# A Nanobody Interface on a YCII-Related Domain

The surface covered by this nanobody lay on a YCII-related domain-containing protein, where a helix bearing both acidic and hydrophobic side chains ran beside a strand rich in small residues. All structures and effects on binding described here were computational estimates, and none was tested by experiment.

Target sequence: MQYLLSVIDDTPDSGTPEEMVDIDVFNEALQTGGHWVFAGGLGGPDTATVIDGRGAQAVFTDGPFVETKEWLSGFWIIEAPDLDAALKLAAAGSKACNRRVEVRPFL

Starting nanobody sequence: QVQLVETGGGLVQPGGSLRLSCTASGFTFKFSNMNWVRQAPGKGLEWLSGINGQNGNTYYADSVKGRFTISRDNAKNTLYLQMNSLQPDDTAVYFCAKSYFGLIGFSGDEDRYSYWGQGTQVTVSS

The two are predicted to dock like this:
């Protein structure tokens, strides 16, 4: 079963040297444990563009789809046997990146 | 214990070619972003090329684009650099380096890399 682990950020200044090391250690644990599918960091909300192509002409709007105090700064896609296993991995990921992590199962 | 071991350096005439290899151990190579970086005599570190571990996308510095090709063999835990049309100013020690997650090098700054090889000497001379 695959799960999306979304990193929730509320601070513009992220990615300290200590966090980078801790994330690498956590990533290696996911990889050696067979849980790694894919992961990535994301640009902040100011790099976003919203595209609405439902009309006759596409509409492009700079910025995030909703202005909020929190945003997604990165993610993991993991393989885990069940939700309990995914939550344990997410807790380790949350500690490693020093951010809250939302867990959602794939359909 | 993490190890990166470069081989394939040597003496070559201008216009010649060399293929560098870097064998990795002690980490999961197939998901890692890997880079080649060089240091010419008396100069700082220069990033040359990177390859993303997840999608295989390759990146090149302008100074080597079109002449150098980065590749990897995940079954052998080996990174390669094919260097063609070598010139005397390509003379340097060539290093294999692993980026921290989410980074491709794009820089000679040591702080962007979690592990380094010991380097292999490439000398381009008549």
């Amino acid at each position: 079963m695959q799960y999306l682990l979304s990193v929730i950020d509320d601070t513009p200044d992220s990615g300290t040297p200590e966090e980078m090391v801790d994330i690498d250690v956590f990533n290696e644990a996911l990889q050696t444990g067979g849980h790694w599918v894919f992961a990535g960091g994301l640009g902040g909300p100011d790099t976003a563009t919203v595209i609405d192509g439902r009309g006759a002409q596409a509409v492009f709007t700079d910025g995030p789809f909703v202005e909020t105090k929190e945003w997604l700064s990165g993610f993991w896609i993991i393989e885990a046997p069940d939700l309990d296993a995914a939550l344990k991995l997410a807790a380790a990921g949350s500690k490693a990146c020093n951010r809250r992590v939302e867990v959602r199962p794939f359909l | 214990q993490v190890q990166l071991v470069e081989t394939g350096g040597g003496l070559v005439q201008p216009g010649g070619s060399l293929r560098l290899s870097c064998t990795a151990s002690g980490f999961t190579f197939k998901f890692s972003n890997m880079n080649w970086v060089r240091q010419a005599p008396g100069k700082g570190l220069e990033w040359l090329s990177g390859i993303n571990g997840q999608n295989g996308n390759t990146y090149y510095a302008d100074s080597v684009k079109g002449r150098f090709t980065i590749s990897r063999d995940n079954a052998k835990n080996t990174l390669y650099l094919q260097m063609n049309s070598l010139q005397p100013d390509d003379t340097a020690v060539y290093f294999c380096a692993k980026s921290y997650f989410g980074l491709i090098g794009f820089s000679g700054d040591e702080d962007r890399y979690s592990y380094w090889g010991q380097g292999t000497q490439v000398t381009v001379s008549s």

Residues were numbered sequentially along each chain, without an antibody numbering scheme. All three binding loops of the starting nanobody reached the target. In CDR1, Thr28 hydrogen-bonded to target Glu28, and Phe31 rested against target Gln31 and Trp36. In CDR2, Gln54 engaged target Trp36, Phe38 and Ala39. In CDR3, Lys98 formed a salt bridge with target Asp24, Tyr100 lay on the helix, and Phe101 reached across to the strand.

## CDR1 and the helix-facing part of CDR3

The first design carried Phe27Trp in CDR1, and its predicted affinity improved. Both the old phenylalanine and the larger tryptophan only grazed target Glu28, so the contacts did not explain the gain. The edit was carried forward.

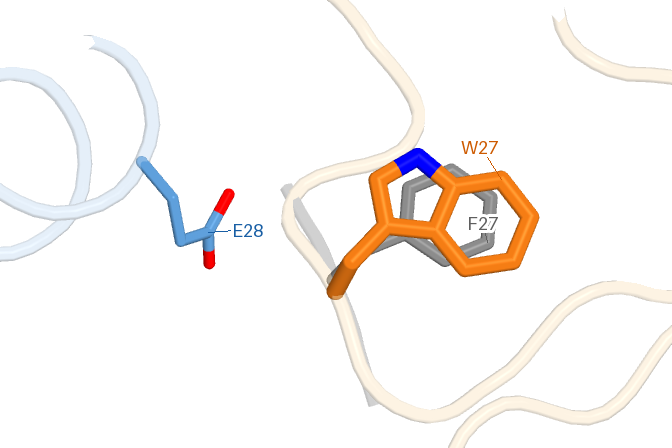
Phe27Trp near target Glu28, with the old side chain in gray, the new one in orange and the target in blue. Only one of the repeated predictions is pictured each time, with dashes for its possible hydrogen bonds; the text goes by what most predictions agree on, which may be fewer bonds.

With Ser99Asn and Tyr100Leu, the modeled interface was far worse than that of the best design so far. Binder Ser99 had made no steady contact, whereas Tyr100 had covered target Met20 and Val21. The variant could not be placed reliably on the target and was discarded. Leucine may have covered this hydrophobic patch less well than a ring, but the two edits were not separated.

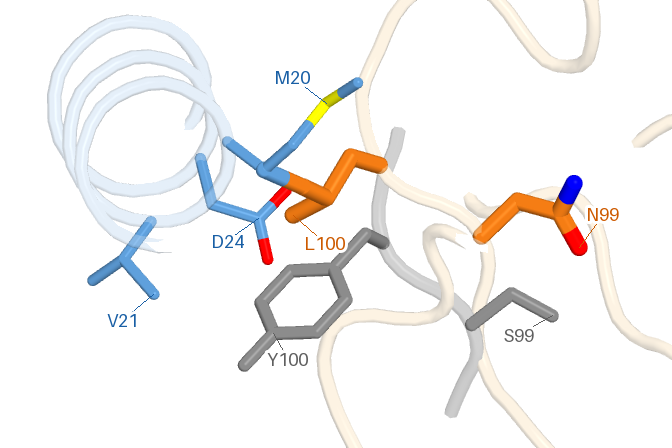
Ser99Asn and Tyr100Leu with target Met20, Val21 and Asp24.

The pair Tyr100Phe and Phe101Ser seemed favorable to predicted binding. Binder Phe100 still covered target Met20 and Val21. Ser101 kept the backbone hydrogen bond to target Asp24 but gave up the ring's contacts with target Ile23, Trp36, Ala39 and Gly40. The pose shifted: binder Leu103 settled against target Ile23, Gly40 and Trp76, while binder Gln54 lost its hold on target Trp36. The new leucine packing may have offset these losses, although neither edit could be credited alone. Both were kept.

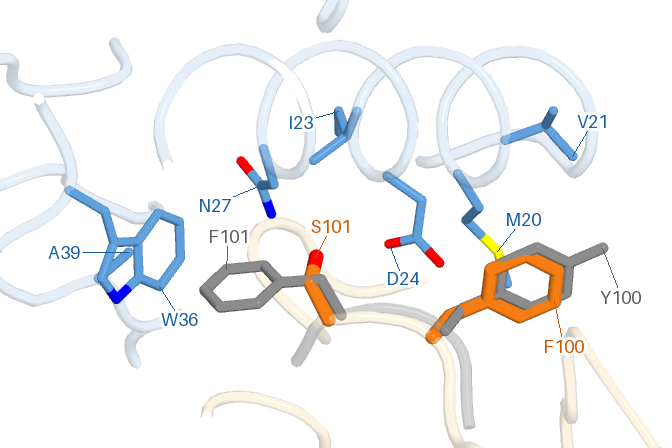
Tyr100Phe and Phe101Ser with target Met20, Val21, Ile23, Asp24, Asn27, Trp36 and Ala39.

## Contacts along the target's loops and strand

Once Ser107Pro was introduced, the computed interaction remained about the same. Binder Ser107 had shared a backbone hydrogen bond with target Asp13, whereas proline, which lacks an amide hydrogen, only brushed target Asp13 and Gly15. The bond may have contributed little, or proline's rigidity may have compensated. Serine was retained.

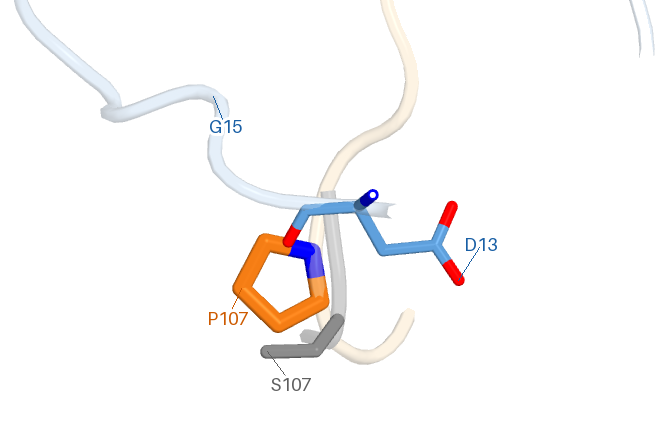
Ser107Pro with target Asp13 and Gly15.

Predicted affinity fell with Gly105Asp. The backbone of binder Gly105 had hydrogen-bonded to those of target Ser14 and Gly15, but aspartate made no lasting contact. Binder Ile104 also left target Gly15, and binder Ser107 lost its bond to target Asp13. This close approach of two backbones probably depended on the small size or flexibility of glycine. The edit was dropped.

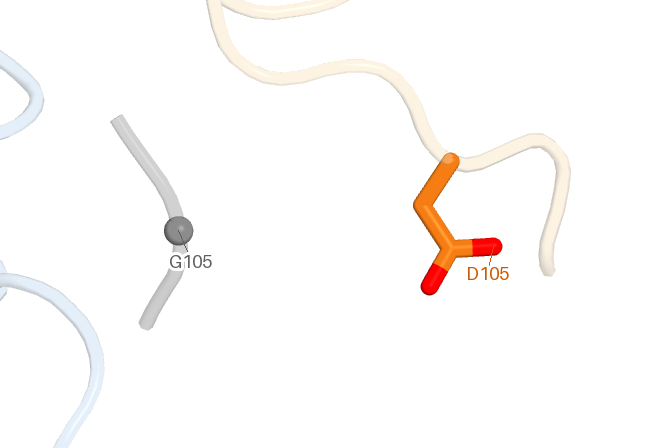
Gly105Asp, with the old binder superimposed on the new pose and no target residue near enough to draw.

For Phe31Tyr with Gly102Gln, the modeled interface was better than that of the best design so far. Binder Tyr31 kept the packing against target Gln31 and Trp36. Binder Gln102 formed a backbone-to-backbone hydrogen bond with target Gly41, which glycine had scarcely reached. Binder Ser101 gained a hydrogen bond to target Asn27, while Leu103 lost contact with target Gly40. The added bonds were a plausible source of the gain, but neither edit was tested alone. Both were carried forward.

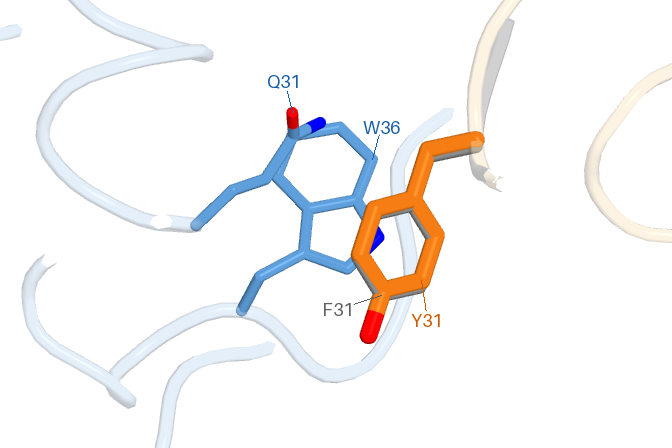
Phe31Tyr with target Gln31 and Trp36.

Placed in this updated design, Ser107Pro again seemed inconsequential for predicted binding. As before, the backbone bond to target Asp13 gave way to glancing contacts with target Asp13 and Gly15, and the edit was not adopted.

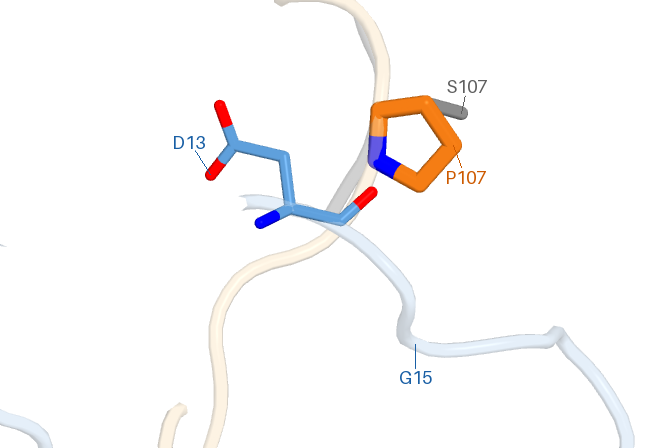
Ser107Pro in the updated design, with target Asp13 and Gly15.

## CDR3 side chains over the helix and sheet

Once Leu103Tyr was introduced, the predicted interaction weakened greatly. Binder Leu103 had lain against target Ile23 and Trp76, whereas tyrosine met target Met20 in a shifted pose. Binder Ser101 gained a hydrogen bond to target Asp24, but Gln102 lost its bond to target Gly41, and Ile104 parted from target Gly15 and Ile23. The longer, hydroxyl-bearing ring apparently did not fit the leucine's site, and leucine stayed.

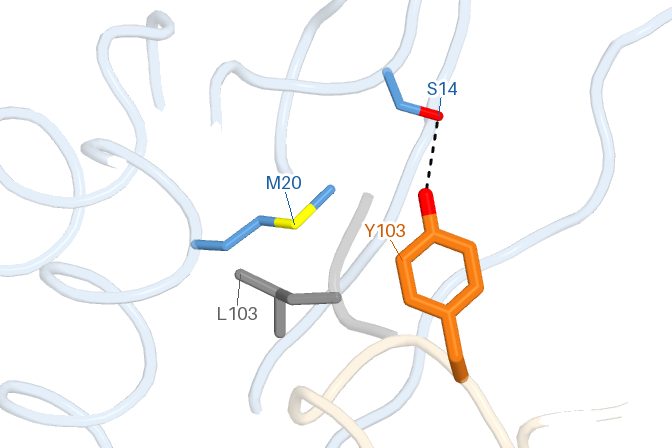
Leu103Tyr with target Ser14 and Met20, the old binder superimposed on the new pose.

Expected affinity was severely compromised by Ser114Lys. Binder Ser114 had made only marginal contact with target Asp24, and the variant yielded no dependable pose. A lysine near an acidic helix might have looked attractive, and the contacts did not explain the loss. The edit was rejected.

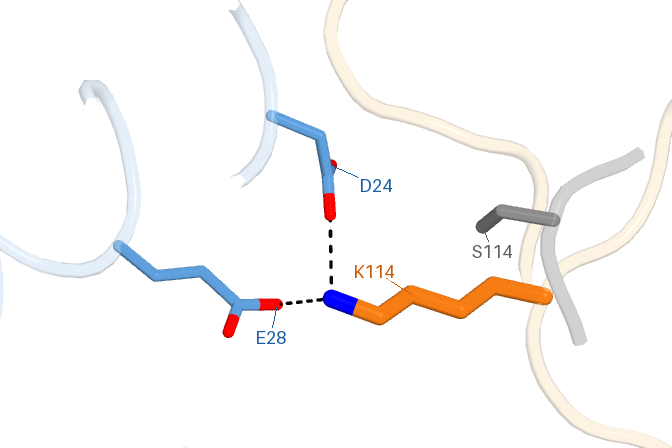
Ser114Lys with target Asp24 and Glu28.

With Phe100Glu, the computed interface was far worse than that of the best design so far. The ring had covered target Met20 and Val21, and without it no reliable binding arrangement emerged. Placing a carboxylate on this nonpolar patch would probably have stripped away its water without supplying a partner, and nearby target Asp24 may have repelled it. Phenylalanine was retained.

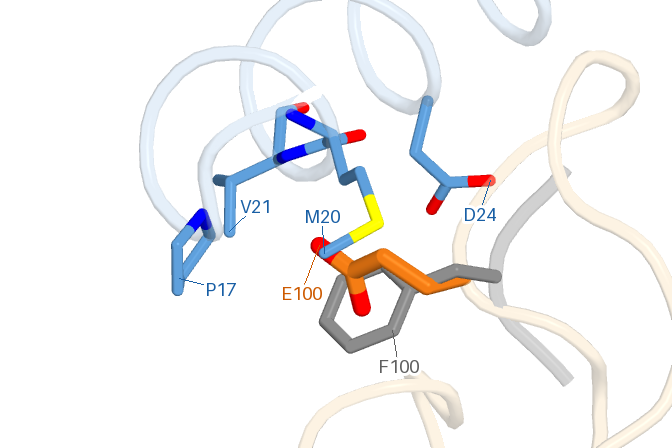
Phe100Glu with target Pro17, Met20, Val21 and Asp24.

Together, Ser101His and Leu103His seemed highly unfavorable to predicted binding. Binder Ser101 had hydrogen-bonded to target Asp24 and Asn27, and Leu103 had contacted target Ile23 and Trp76. The variant's placement was too uncertain to assign new contacts. A polar imidazole may have suited the leucine's hydrophobic site poorly, though either edit could have been responsible. Neither was kept.

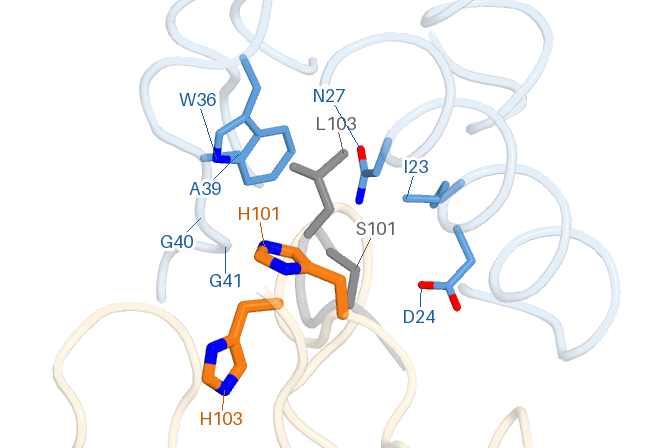
Ser101His and Leu103His with target Ile23, Asp24, Asn27, Trp36, Ala39, Gly40 and Gly41.

Once Leu103Phe and Phe106Leu were introduced, the modeled interaction weakened. Binder Phe103 kept target Ile23 and Trp76 as partners and added Asn27, Ala39 and Gly40. Binder Leu106 still touched target Gly15 and Met20, and Ser101 gained a hydrogen bond to target Asp24. More contacts thus did not mean a better prediction. Crowding at position 103 or thinner packing at 106 was possible, but the cause remained unresolved, and the pair was set aside.

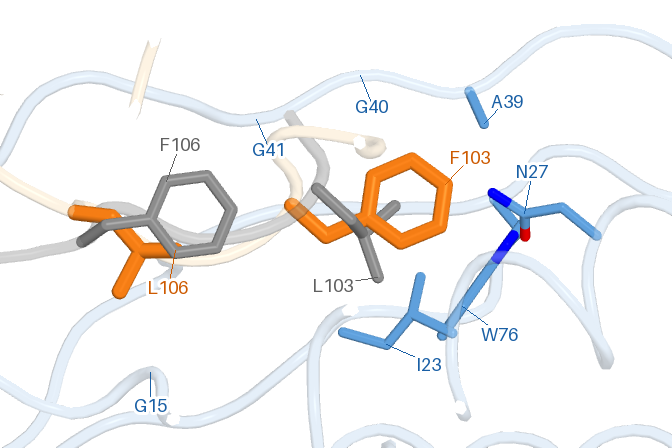
Leu103Phe and Phe106Leu with target Gly15, Ile23, Asn27, Ala39, Gly40, Gly41 and Trp76.

With Ser101Phe, a return to the starting residue, predicted affinity improved. The hydrogen bond to target Asn27 disappeared, but the backbone bond to target Asp24 persisted, and the ring again covered target Trp36, Ala39 and Gly40. Binder Gln54 regained its bond to target Trp36, Leu103 reached target Val7, and Ser107 added a backbone bond to target Gly15. The small strand residues probably left room for a flat ring. The edit was kept, and it suggested that the earlier paired design had improved despite its serine, although the background had since changed.

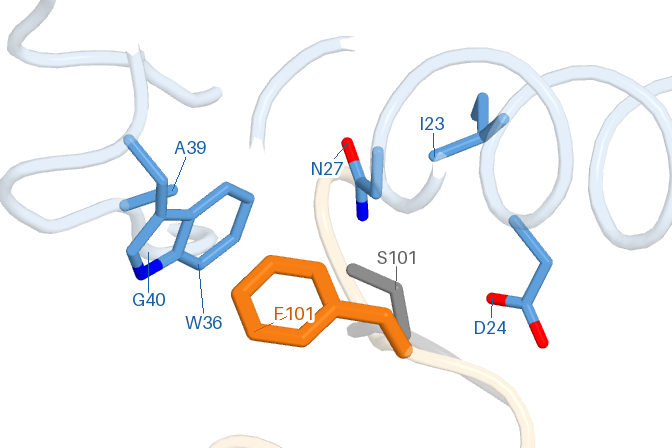
Ser101Phe with target Ile23, Asp24, Asn27, Trp36, Ala39 and Gly40.

For Phe106Ser, the modeled interface was far worse than that of the best design so far. Binder Phe106 had spanned target Gly15, Met20 and Ile23, whereas serine found no stable partner. Binder Leu103 also lost target Val7, Ser107 its bond to target Gly15, and Arg112 its contact with target Met20. The ring probably both buried hydrophobic surface and braced CDR3. The edit was discarded.

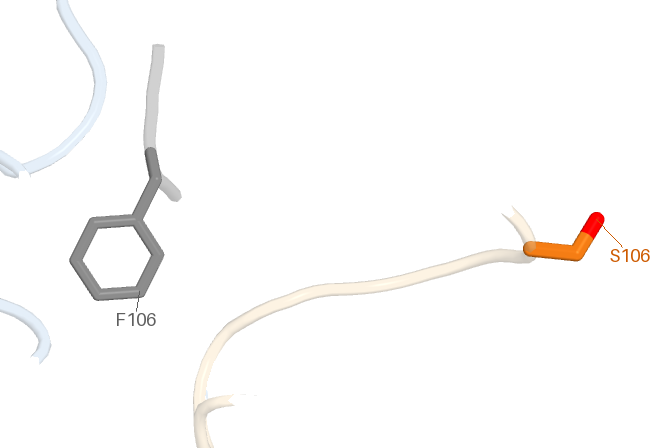
Phe106Ser, with the old binder superimposed on the new pose and no target residue within drawing range.

## The strand and the acidic face of the helix

In CDR2, Gln54Tyr seemed unfavorable to predicted binding. Tyrosine preserved the contact with target Phe38 but lost the hydrogen bonds to target Trp36 and the Ala39 backbone. A rigid phenol presumably could not reproduce the donor and acceptor geometry of the flexible amide, and glutamine stayed.

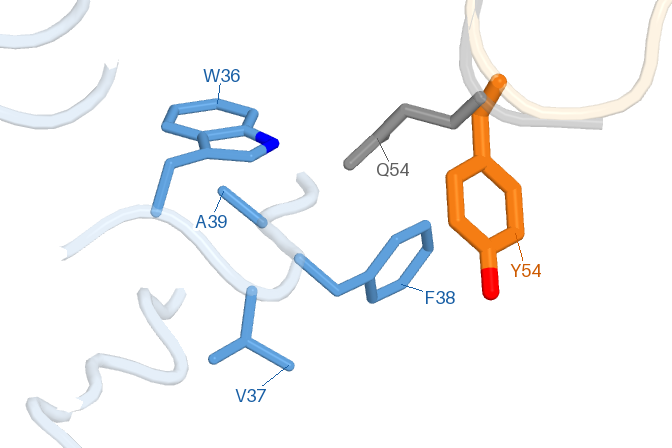
Gln54Tyr with target Trp36, Val37, Phe38 and Ala39.

Once Phe101Arg was introduced, the computed interaction weakened sharply. Arginine still lay against target Trp36 and Ala39 and bonded to the latter's backbone, but lost the contact with target Gly40 and the bond to target Asp24. Binder Gln54 lost its own bond to target Ala39, Leu103 left target Val7, and Ser107 released target Asp13. Since serine had been tolerated here, arginine's length and charge probably did harm beyond the removal of the ring. The edit was rejected.

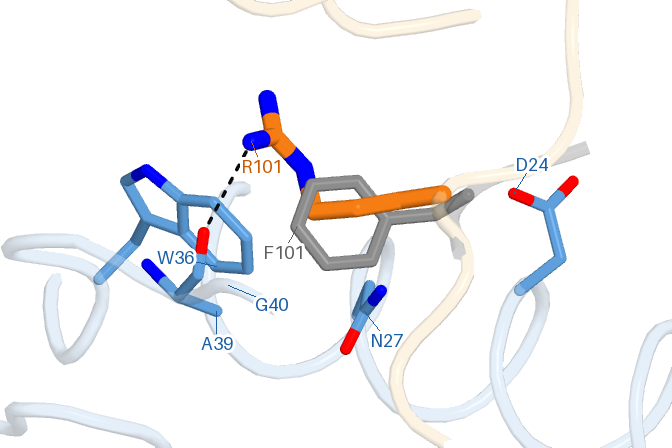
Phe101Arg with target Asp24, Asn27, Trp36, Ala39 and Gly40.

With Lys98Thr and Gly105Ala, predicted affinity dropped steeply. Binder Lys98 had supplied the salt bridge to target Asp24, and Gly105 the backbone bonds to target Ser14 and Gly15. No trustworthy pose was obtained. The missing charge, the added methyl group or both could have been responsible, and neither edit was kept.

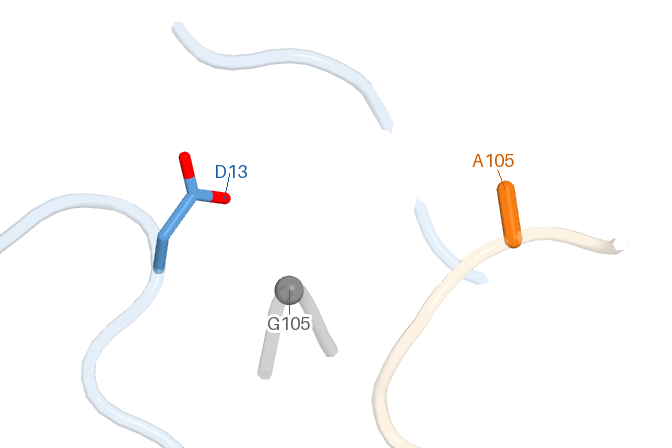
Gly105Ala near target Asp13, with the variant superimposed on the earlier design's pose.

## The interface as a whole

The best design overall was the one obtained with Ser101Phe. It differed from the start by Phe27Trp, Phe31Tyr, Tyr100Phe and Gly102Gln, and was predicted to bind far better, through a confidently modeled interface.

Final nanobody sequence: QVQLVETGGGLVQPGGSLRLSCTASGWTFKYSNMNWVRQAPGKGLEWLSGINGQNGNTYYADSVKGRFTISRDNAKNTLYLQMNSLQPDDTAVYFCAKSFFQLIGFSGDEDRYSYWGQGTQVTVSS

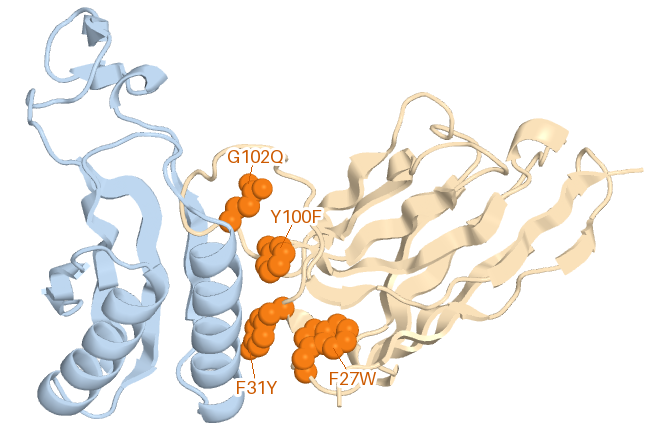
The final complex, with the target in pale blue, the binder in pale orange and side chains that differ from the start as orange spheres.

The predictions favored a binder whose CDR3 laid hydrophobic side chains across the helix and sheet: Phe100 on target Met20 and Val21, Phe101 on target Trp36, Ala39 and Gly40, Leu103 among target Val7, Ile23 and Trp76, and Phe106 over target Gly15, Met20 and Ile23. Around these, they favored glycine at binder position 105 for backbone pairing and glutamine at 54 for hydrogen bonding. Tryptophan at 27 helped for reasons the contacts did not show. Binder Tyr31, Gln102 and the salt-bridging Lys98 belonged to the preferred arrangement, though they were examined only in paired edits, and position 107 accepted serine or proline.

The predictions disfavored glutamate at binder position 100, arginine at 101, aspartate at 105, lysine at 114, tyrosine at 54 or 103, and serine at 106. Overall, they favored nonpolar side chains sized to their sites and close backbone contact with the target, without added charges in CDR3.